# A helical minibinder against the anaerobic ribonucleoside-triphosphate reductase-activating protein

The surface covered by this binder is mostly loop, with short stretches of strand, and mixes hydrophobic side chains with charged groups and accessible backbone. It belongs to the anaerobic ribonucleoside-triphosphate reductase-activating protein from Bacillaceae, and the sequence shown may be one domain of that protein. The binder has 89 residues and three helices. All structures and binding effects here are predictions from computer-built interfaces, not measurements.

Target sequence: MMEIARVLSIYHDSVVDGEGLRTVIFFAGCPHYCKGCHNPRSWNIRNGREMDVQQIVKEAWNPLTDITLSGGDPFFQAEAAASVARQLKELGKNIWAYTGWTIEELRENKDPHQLELLKYVDVLVDGPFILAERDLTLSFRGSRNQRIIEMGNE

Starting binder: NERAIEEALKKNEYNALKAFKALKGSSLEEIKERLDNAEKNLEELDREMEARREQGLMDSGEAIRYFEKDNRIQVFIQILKKLIEKAEQ

On the target, a strand carrying H12 and D13 leads into a loop with V15, V16 and E19, followed by L21 on another strand. Further loops supply G36 to H38, L64, and R134 to F140. Each design is made from the current lead, initially the starting binder, and compared with it. Every change is to the binder.

## Design 1: L23Q

L23, in the binder's first helix, only grazes the target's L21 and L64. Replacing it with glutamine is predicted to impair binding. The model cannot place this variant with confidence, so its contacts are unknown and the explanation is tentative: a polar amide may be a poor substitute for leucine beside hydrophobic residues. The starting binder remains the current lead.

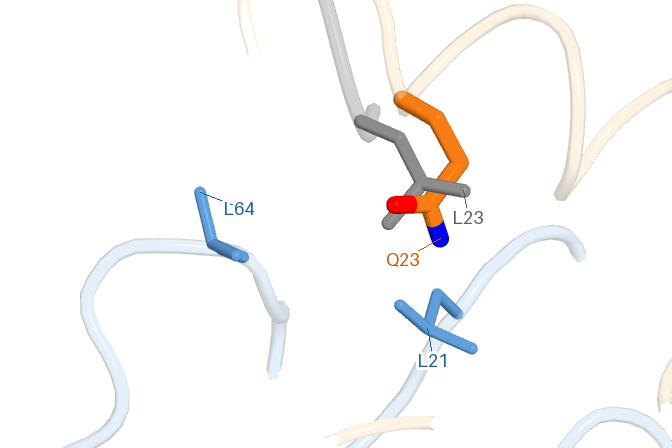
L23Q near target L21 and L64, with the old side chain in gray, the new one in orange and target residues in blue. Dashes in these pictures mark polar contacts in a single prediction; the description keeps to bonds found in a majority of the models.

## Design 2: N37R

In the second helix, N37 lies against target H12 and D13 and hydrogen-bonds to D13. With arginine here, the modelled interaction gets much weaker, and no reliable binding arrangement emerges. Arginine could in principle pair with the aspartate, but it may be too long for a space that asparagine already fits. N37 stays.

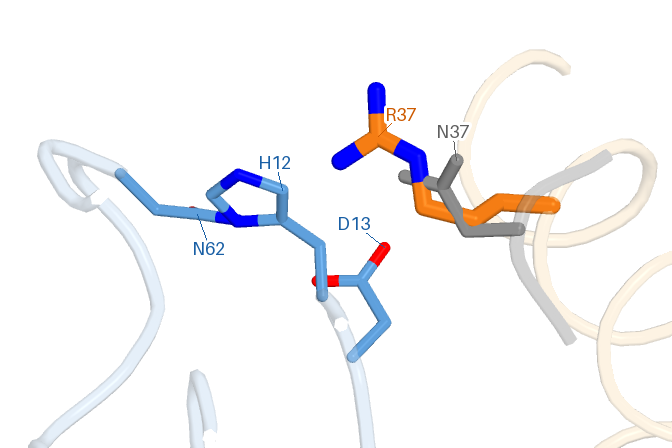
N37R with target H12, D13 and N62.

## Design 3: L23F

Phenylalanine replaces the binder's L23, which sits at the fringe of target L21 and L64. The change is predicted to be strongly deleterious and is not kept. The position of the binder is again uncertain. Since phenylalanine is also nonpolar, size or shape may matter here as well as hydrophobicity.

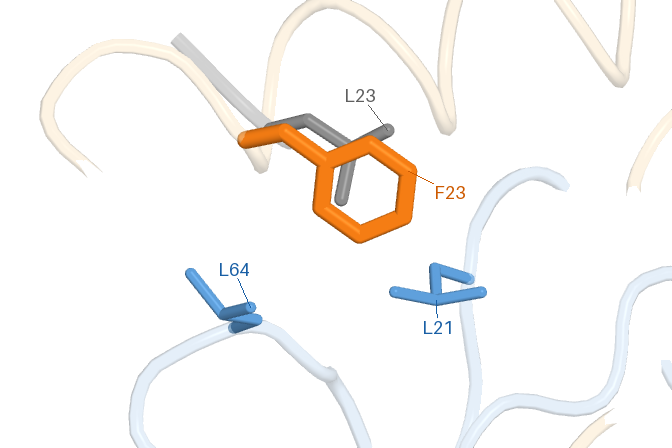
L23F beside target L21 and L64.

## Design 4: R65Y

R65, in the third helix, rests against target H38 and hydrogen-bonds to it, while lying close to the like charge of target R134. Tyrosine at this position is predicted to improve binding. Y65 keeps the packing against H38, although neither it nor binder E62 now hydrogen-bonds to that histidine. The likely benefit is that a neutral ring preserves the contact while removing repulsion from R134. This design becomes the current lead.

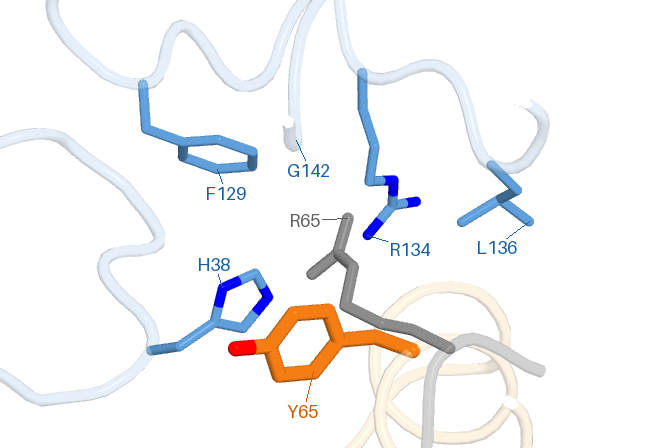
R65Y among target H38, F129, R134, L136 and G142.

## Design 5: E68L

One helical turn further along, E68 makes only glancing contact with target L136. When it becomes leucine, the modelled interaction gets stronger. L68 settles against target T137, and a nonpolar side chain plausibly covers this part of the loop at less cost than a carboxylate, which must shed water to do so.

Other contacts shift too. Binder E62 hydrogen-bonds to H38 and pairs with R134, and binder N41 bonds to the backbone of D13. Binder N15 loses its hold on E19 and on the backbone of V15 and G20. The gain may therefore not be purely local. E68L joins R65Y in the current lead.

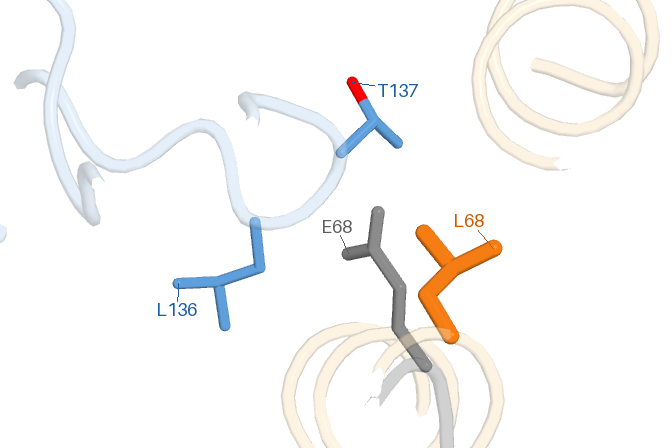
E68L next to target L136 and T137.

## Design 6: R34H

R34, in the second helix, forms a salt bridge with target D13 and lies along both D13 and L64. Histidine in its place is predicted to impair binding severely. H34 still touches both residues, but an ordinary hydrogen bond to D13 replaces the salt bridge. Histidine is shorter and mostly uncharged at neutral pH, which suggests that the charge pair is important. The current lead keeps R34.

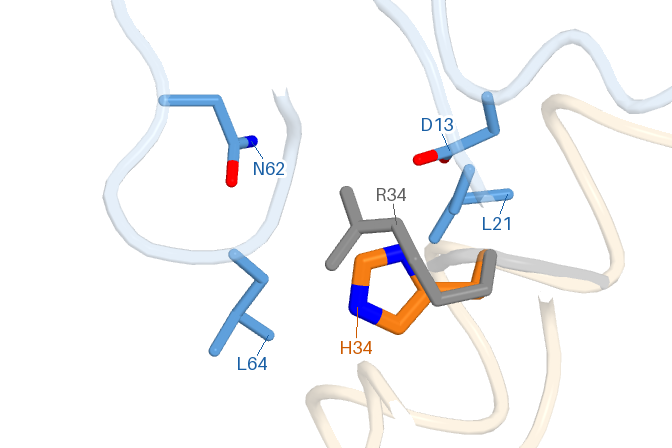
R34H with target D13, L21, N62 and L64.

## Design 7: E62Y + K82E

Both changes fall in the third helix. E62 contacts and hydrogen-bonds to target H38 and forms a salt bridge with R134, whereas K82 has no lasting contact with the target. Together the changes are predicted to be neutral.

Y62 retains both interactions with H38 and gives up the salt bridge while gaining contact with target L136. E82 stays clear of the interface, and binder R52 loses its contacts with C37 and H38. New packing may offset these losses, though the two changes cannot be judged separately. Neither is carried forward.

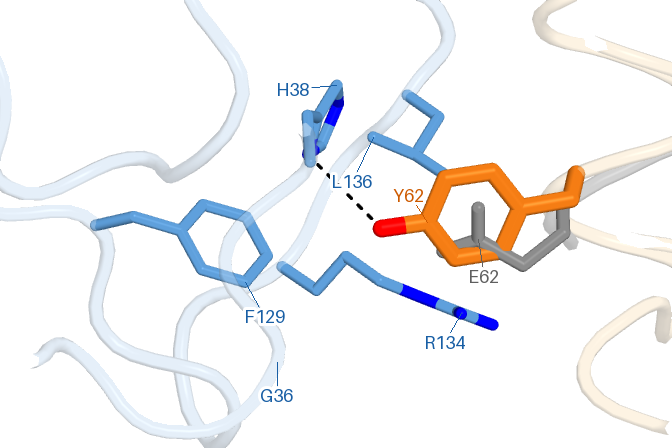
E62Y among target G36, H38, F129, R134 and L136.

## Design 8: L23E

This design puts glutamate in place of the binder's L23, which lightly brushes target L21 and L64. The modelled interaction gets far weaker. E23 brushes the same residues, and binder N37 even gains contact with H12, so the contacts do not explain the loss. A charge may be costly in these nonpolar surroundings, or leucine may help hold the binder's own helices together. L23 is retained.

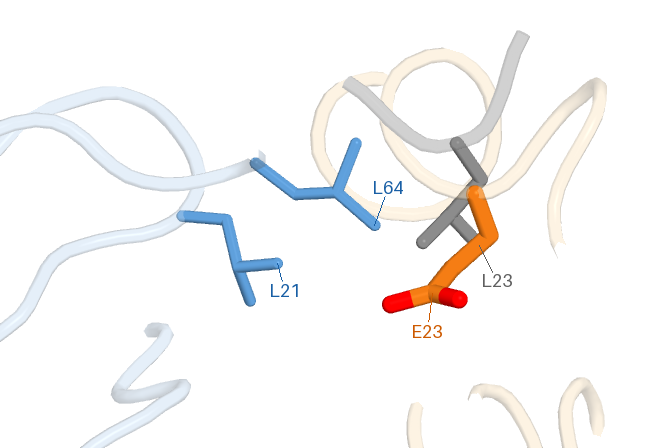
L23E near target L21 and L64.

## Design 9: R52M

From the second helix, R52 hydrogen-bonds to the backbone of target C37 and leans on H38. Methionine here leaves predicted binding about the same. M52 makes no persistent contact with the target, which suggests that the arginine's interactions bring little net benefit, perhaps because water competes well for them. The current lead is unchanged.

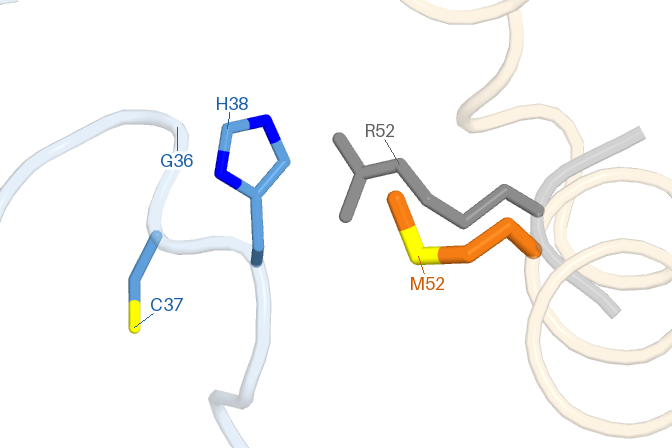
R52M with target G36, C37 and H38.

## Design 10: L23F

Phenylalanine is tried again at binder position 23, now alongside Y65 and L68, where leucine just reaches target L21 and L64. It is predicted to impair binding greatly and is discarded. This time the model shows F23 pressed against both leucines, so more contact need not mean a better fit. The bulky ring may disturb the seating of the first helix or the binder's own packing.

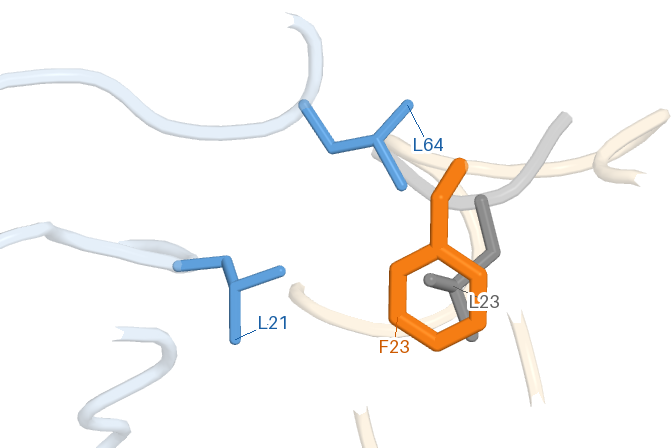
L23F with target L21 and L64.

## Design 11: L23M + K69Y

Binder L23 skims target L21 and L64, and K69, in the third helix, lies against target V16. Changing them to methionine and tyrosine is predicted to be highly deleterious.

M23 grazes only L21, while Y69 still contacts V16. Elsewhere, binder A22 loses contact with L21, E62 no longer packs against H38, and R72 loses a hydrogen bond to S139. These scattered losses suggest a shift in how the binder sits. The earlier results make position 23 a suspect, but K69Y could also contribute. Both changes are dropped.

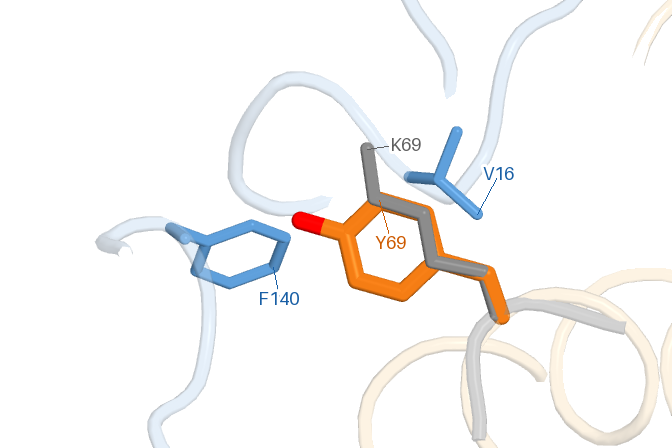
K69Y beside target V16 and F140.

## Design 12: A4K + N15Y

In the first helix of the current lead, A4 is only marginally in contact with target T137, and N15 with E19, S139 and F140. The pair of changes is predicted to improve binding.

K4 reaches a salt bridge with target D135 and lies against T137. Y15 spreads across E19, S139 and F140 and hydrogen-bonds to S139. Binder A19 gains contact with V15 and N37 with H12, while R72 loses its bond to S139. Both longer side chains appear to span gaps, one with a complementary charge and the other with a broad ring, so neither can take sole credit. Both enter the current lead.

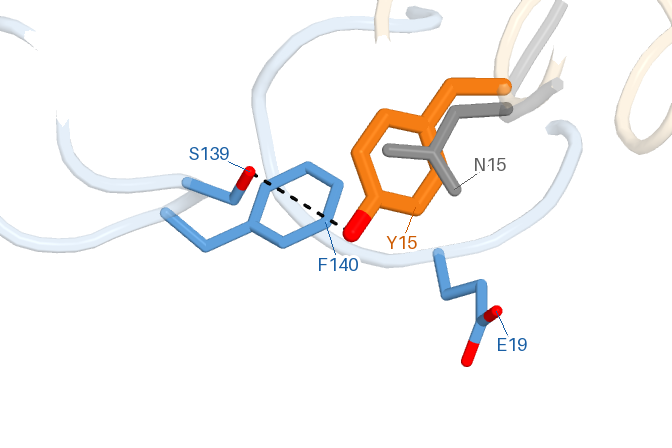
N15Y with target E19, S139 and F140.

## Design 13: R34K

Lysine replaces the binder's R34, which pairs with target D13 and rests against D13 and L64. The predicted effect is neutral. K34 preserves all these interactions and adds a hydrogen bond to target N62. Binder L23 and E30 gain contact with L21 and L64, respectively, while N37 loses contact with H12. Taken with the histidine result, this implies that the site needs a long, positively charged side chain, and that either arginine or lysine will serve. R34 remains in the current lead.

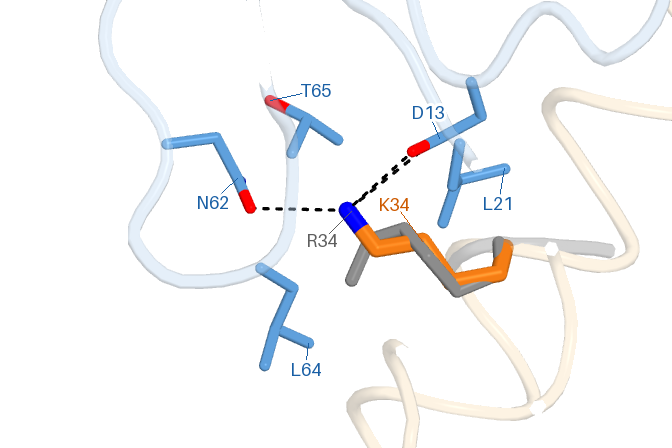
R34K among target D13, L21, N62, L64 and T65.

## Design 14: K11E

K11, in the first helix, has only slight contact with target S139 in the current lead. Reversing its charge makes the modelled interaction neither stronger nor weaker. E11 and binder R72 both gain hydrogen bonds to S139, but Y15 loses its own, and N37 loses contact with H12. The serine seems to be exchanging partners for little net gain. The change is not adopted.

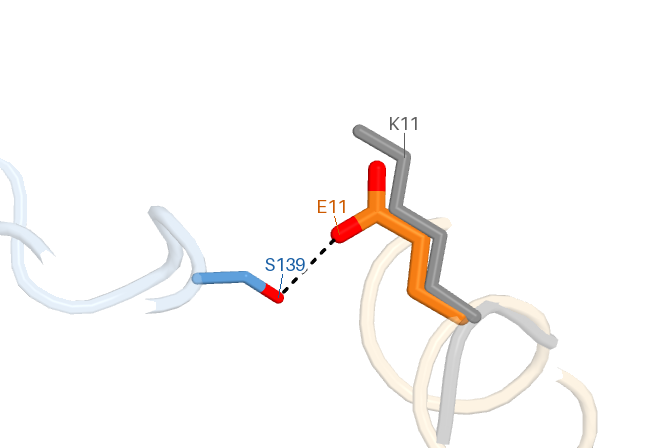
K11E next to target S139.

## Design 15: Y15S + R52L

Binder Y15 covers target E19, S139 and F140 and hydrogen-bonds to S139. R52 bonds to the backbone of target G36 and C37 and touches H38. With serine and leucine at these positions, the modelled interaction gets much weaker.

S15 only just reaches E19, L52 has no stable partner on the target, and binder A19 loses contact with V15. Since R52M gave up the arginine's contacts without a predicted penalty, loss of the tyrosine is the likelier cause, although this design does not isolate it. The current lead stands.

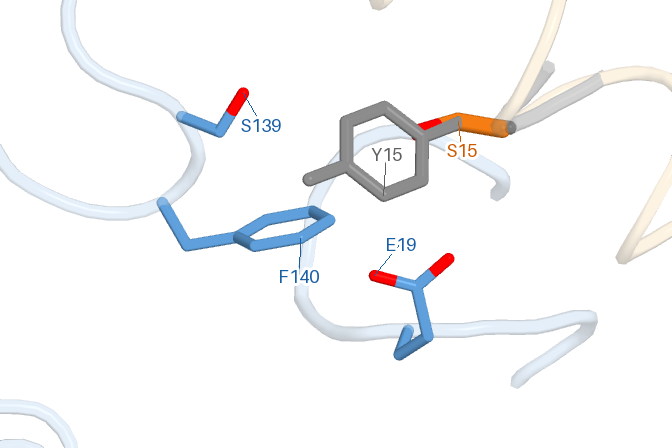
Y15S with target E19, S139 and F140.

## Design 16: R52F

Here phenylalanine is the only change, replacing the binder arginine that contacts target H38 and bonds to the backbone of G36 and C37. It is predicted to be neutral. F52 keeps the contact with H38 but cannot make the hydrogen bonds, and binder E62 gains contact with L136. As with methionine, the result suggests that those bonds are dispensable. R52 stays in the current lead.

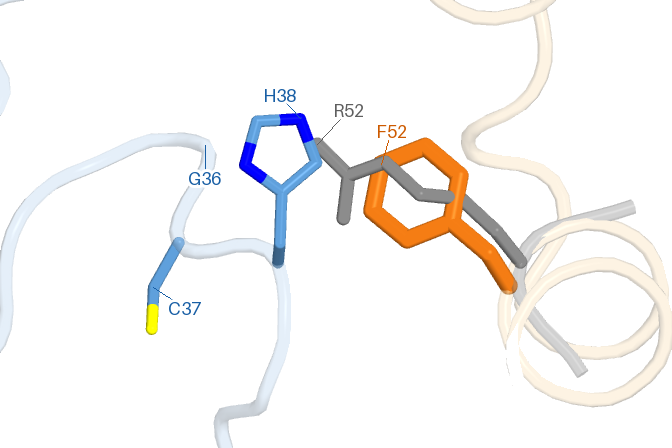
R52F with target G36, C37 and H38.

## Design 17: F76N

F76, in the third helix, sits against target V15 and L21. Asparagine here is predicted to impair binding sharply. N76 touches V15 but no longer reaches L21. Binder A19 also loses contact with V15, N37 loses H12, and Y15 loses its hydrogen bond to S139. A small polar side chain probably leaves this hydrophobic patch poorly covered and loosens the interface around it. F76 is retained.

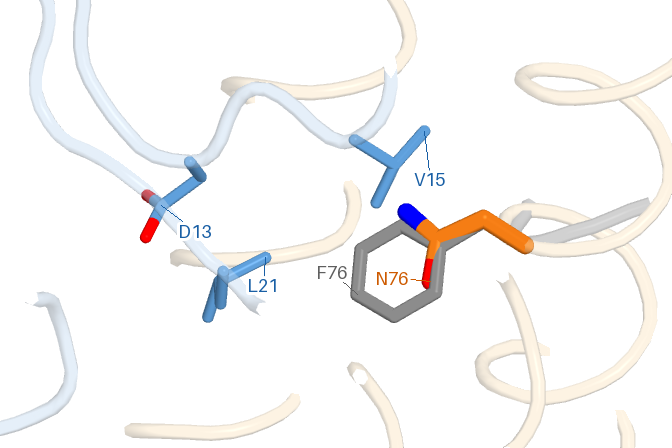
F76N near target D13, V15 and L21.

## The final design

The best design overall is design 12, which carries A4K + N15Y + R65Y + E68L. Its interface is modelled with confidence, and it is predicted to bind far better than the starting binder.

Final binder: NERKIEEALKKNEYYALKAFKALKGSSLEEIKERLDNAEKNLEELDREMEARREQGLMDSGEAIYYFLKDNRIQVFIQILKKLIEKAEQ

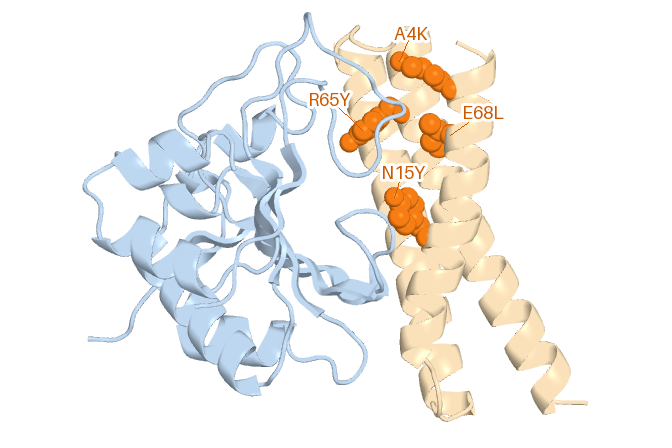
The whole final complex, with the target in pale blue, the binder in pale orange and side chains that differ from the start as orange spheres.

## What this target wants from a binder

The predictions favor a large hydrophobic side chain at binder position 76, covering target V15 and L21. At target D13, they favor arginine or lysine from position 34 and a compact hydrogen-bonding asparagine at 37. Leucine is preferred to every alternative tried at position 23, despite its slight contact with the target.

Along the target loop from R134 to F140, the predictions favor a neutral aromatic residue at binder position 65, against H38 and L136, and leucine at 68, against T137. They also favor lysine at 4, pairing with D135, together with tyrosine at 15, covering E19, S139 and F140. Positions 11 and 52 appear more permissive.

The features to avoid, by these predictions, are a positive charge beside target R134, loss of the salt bridge to D13, a long arginine at binder position 37, a small polar residue at 76 and probably at 15, and polar, charged or bulky replacements at 23.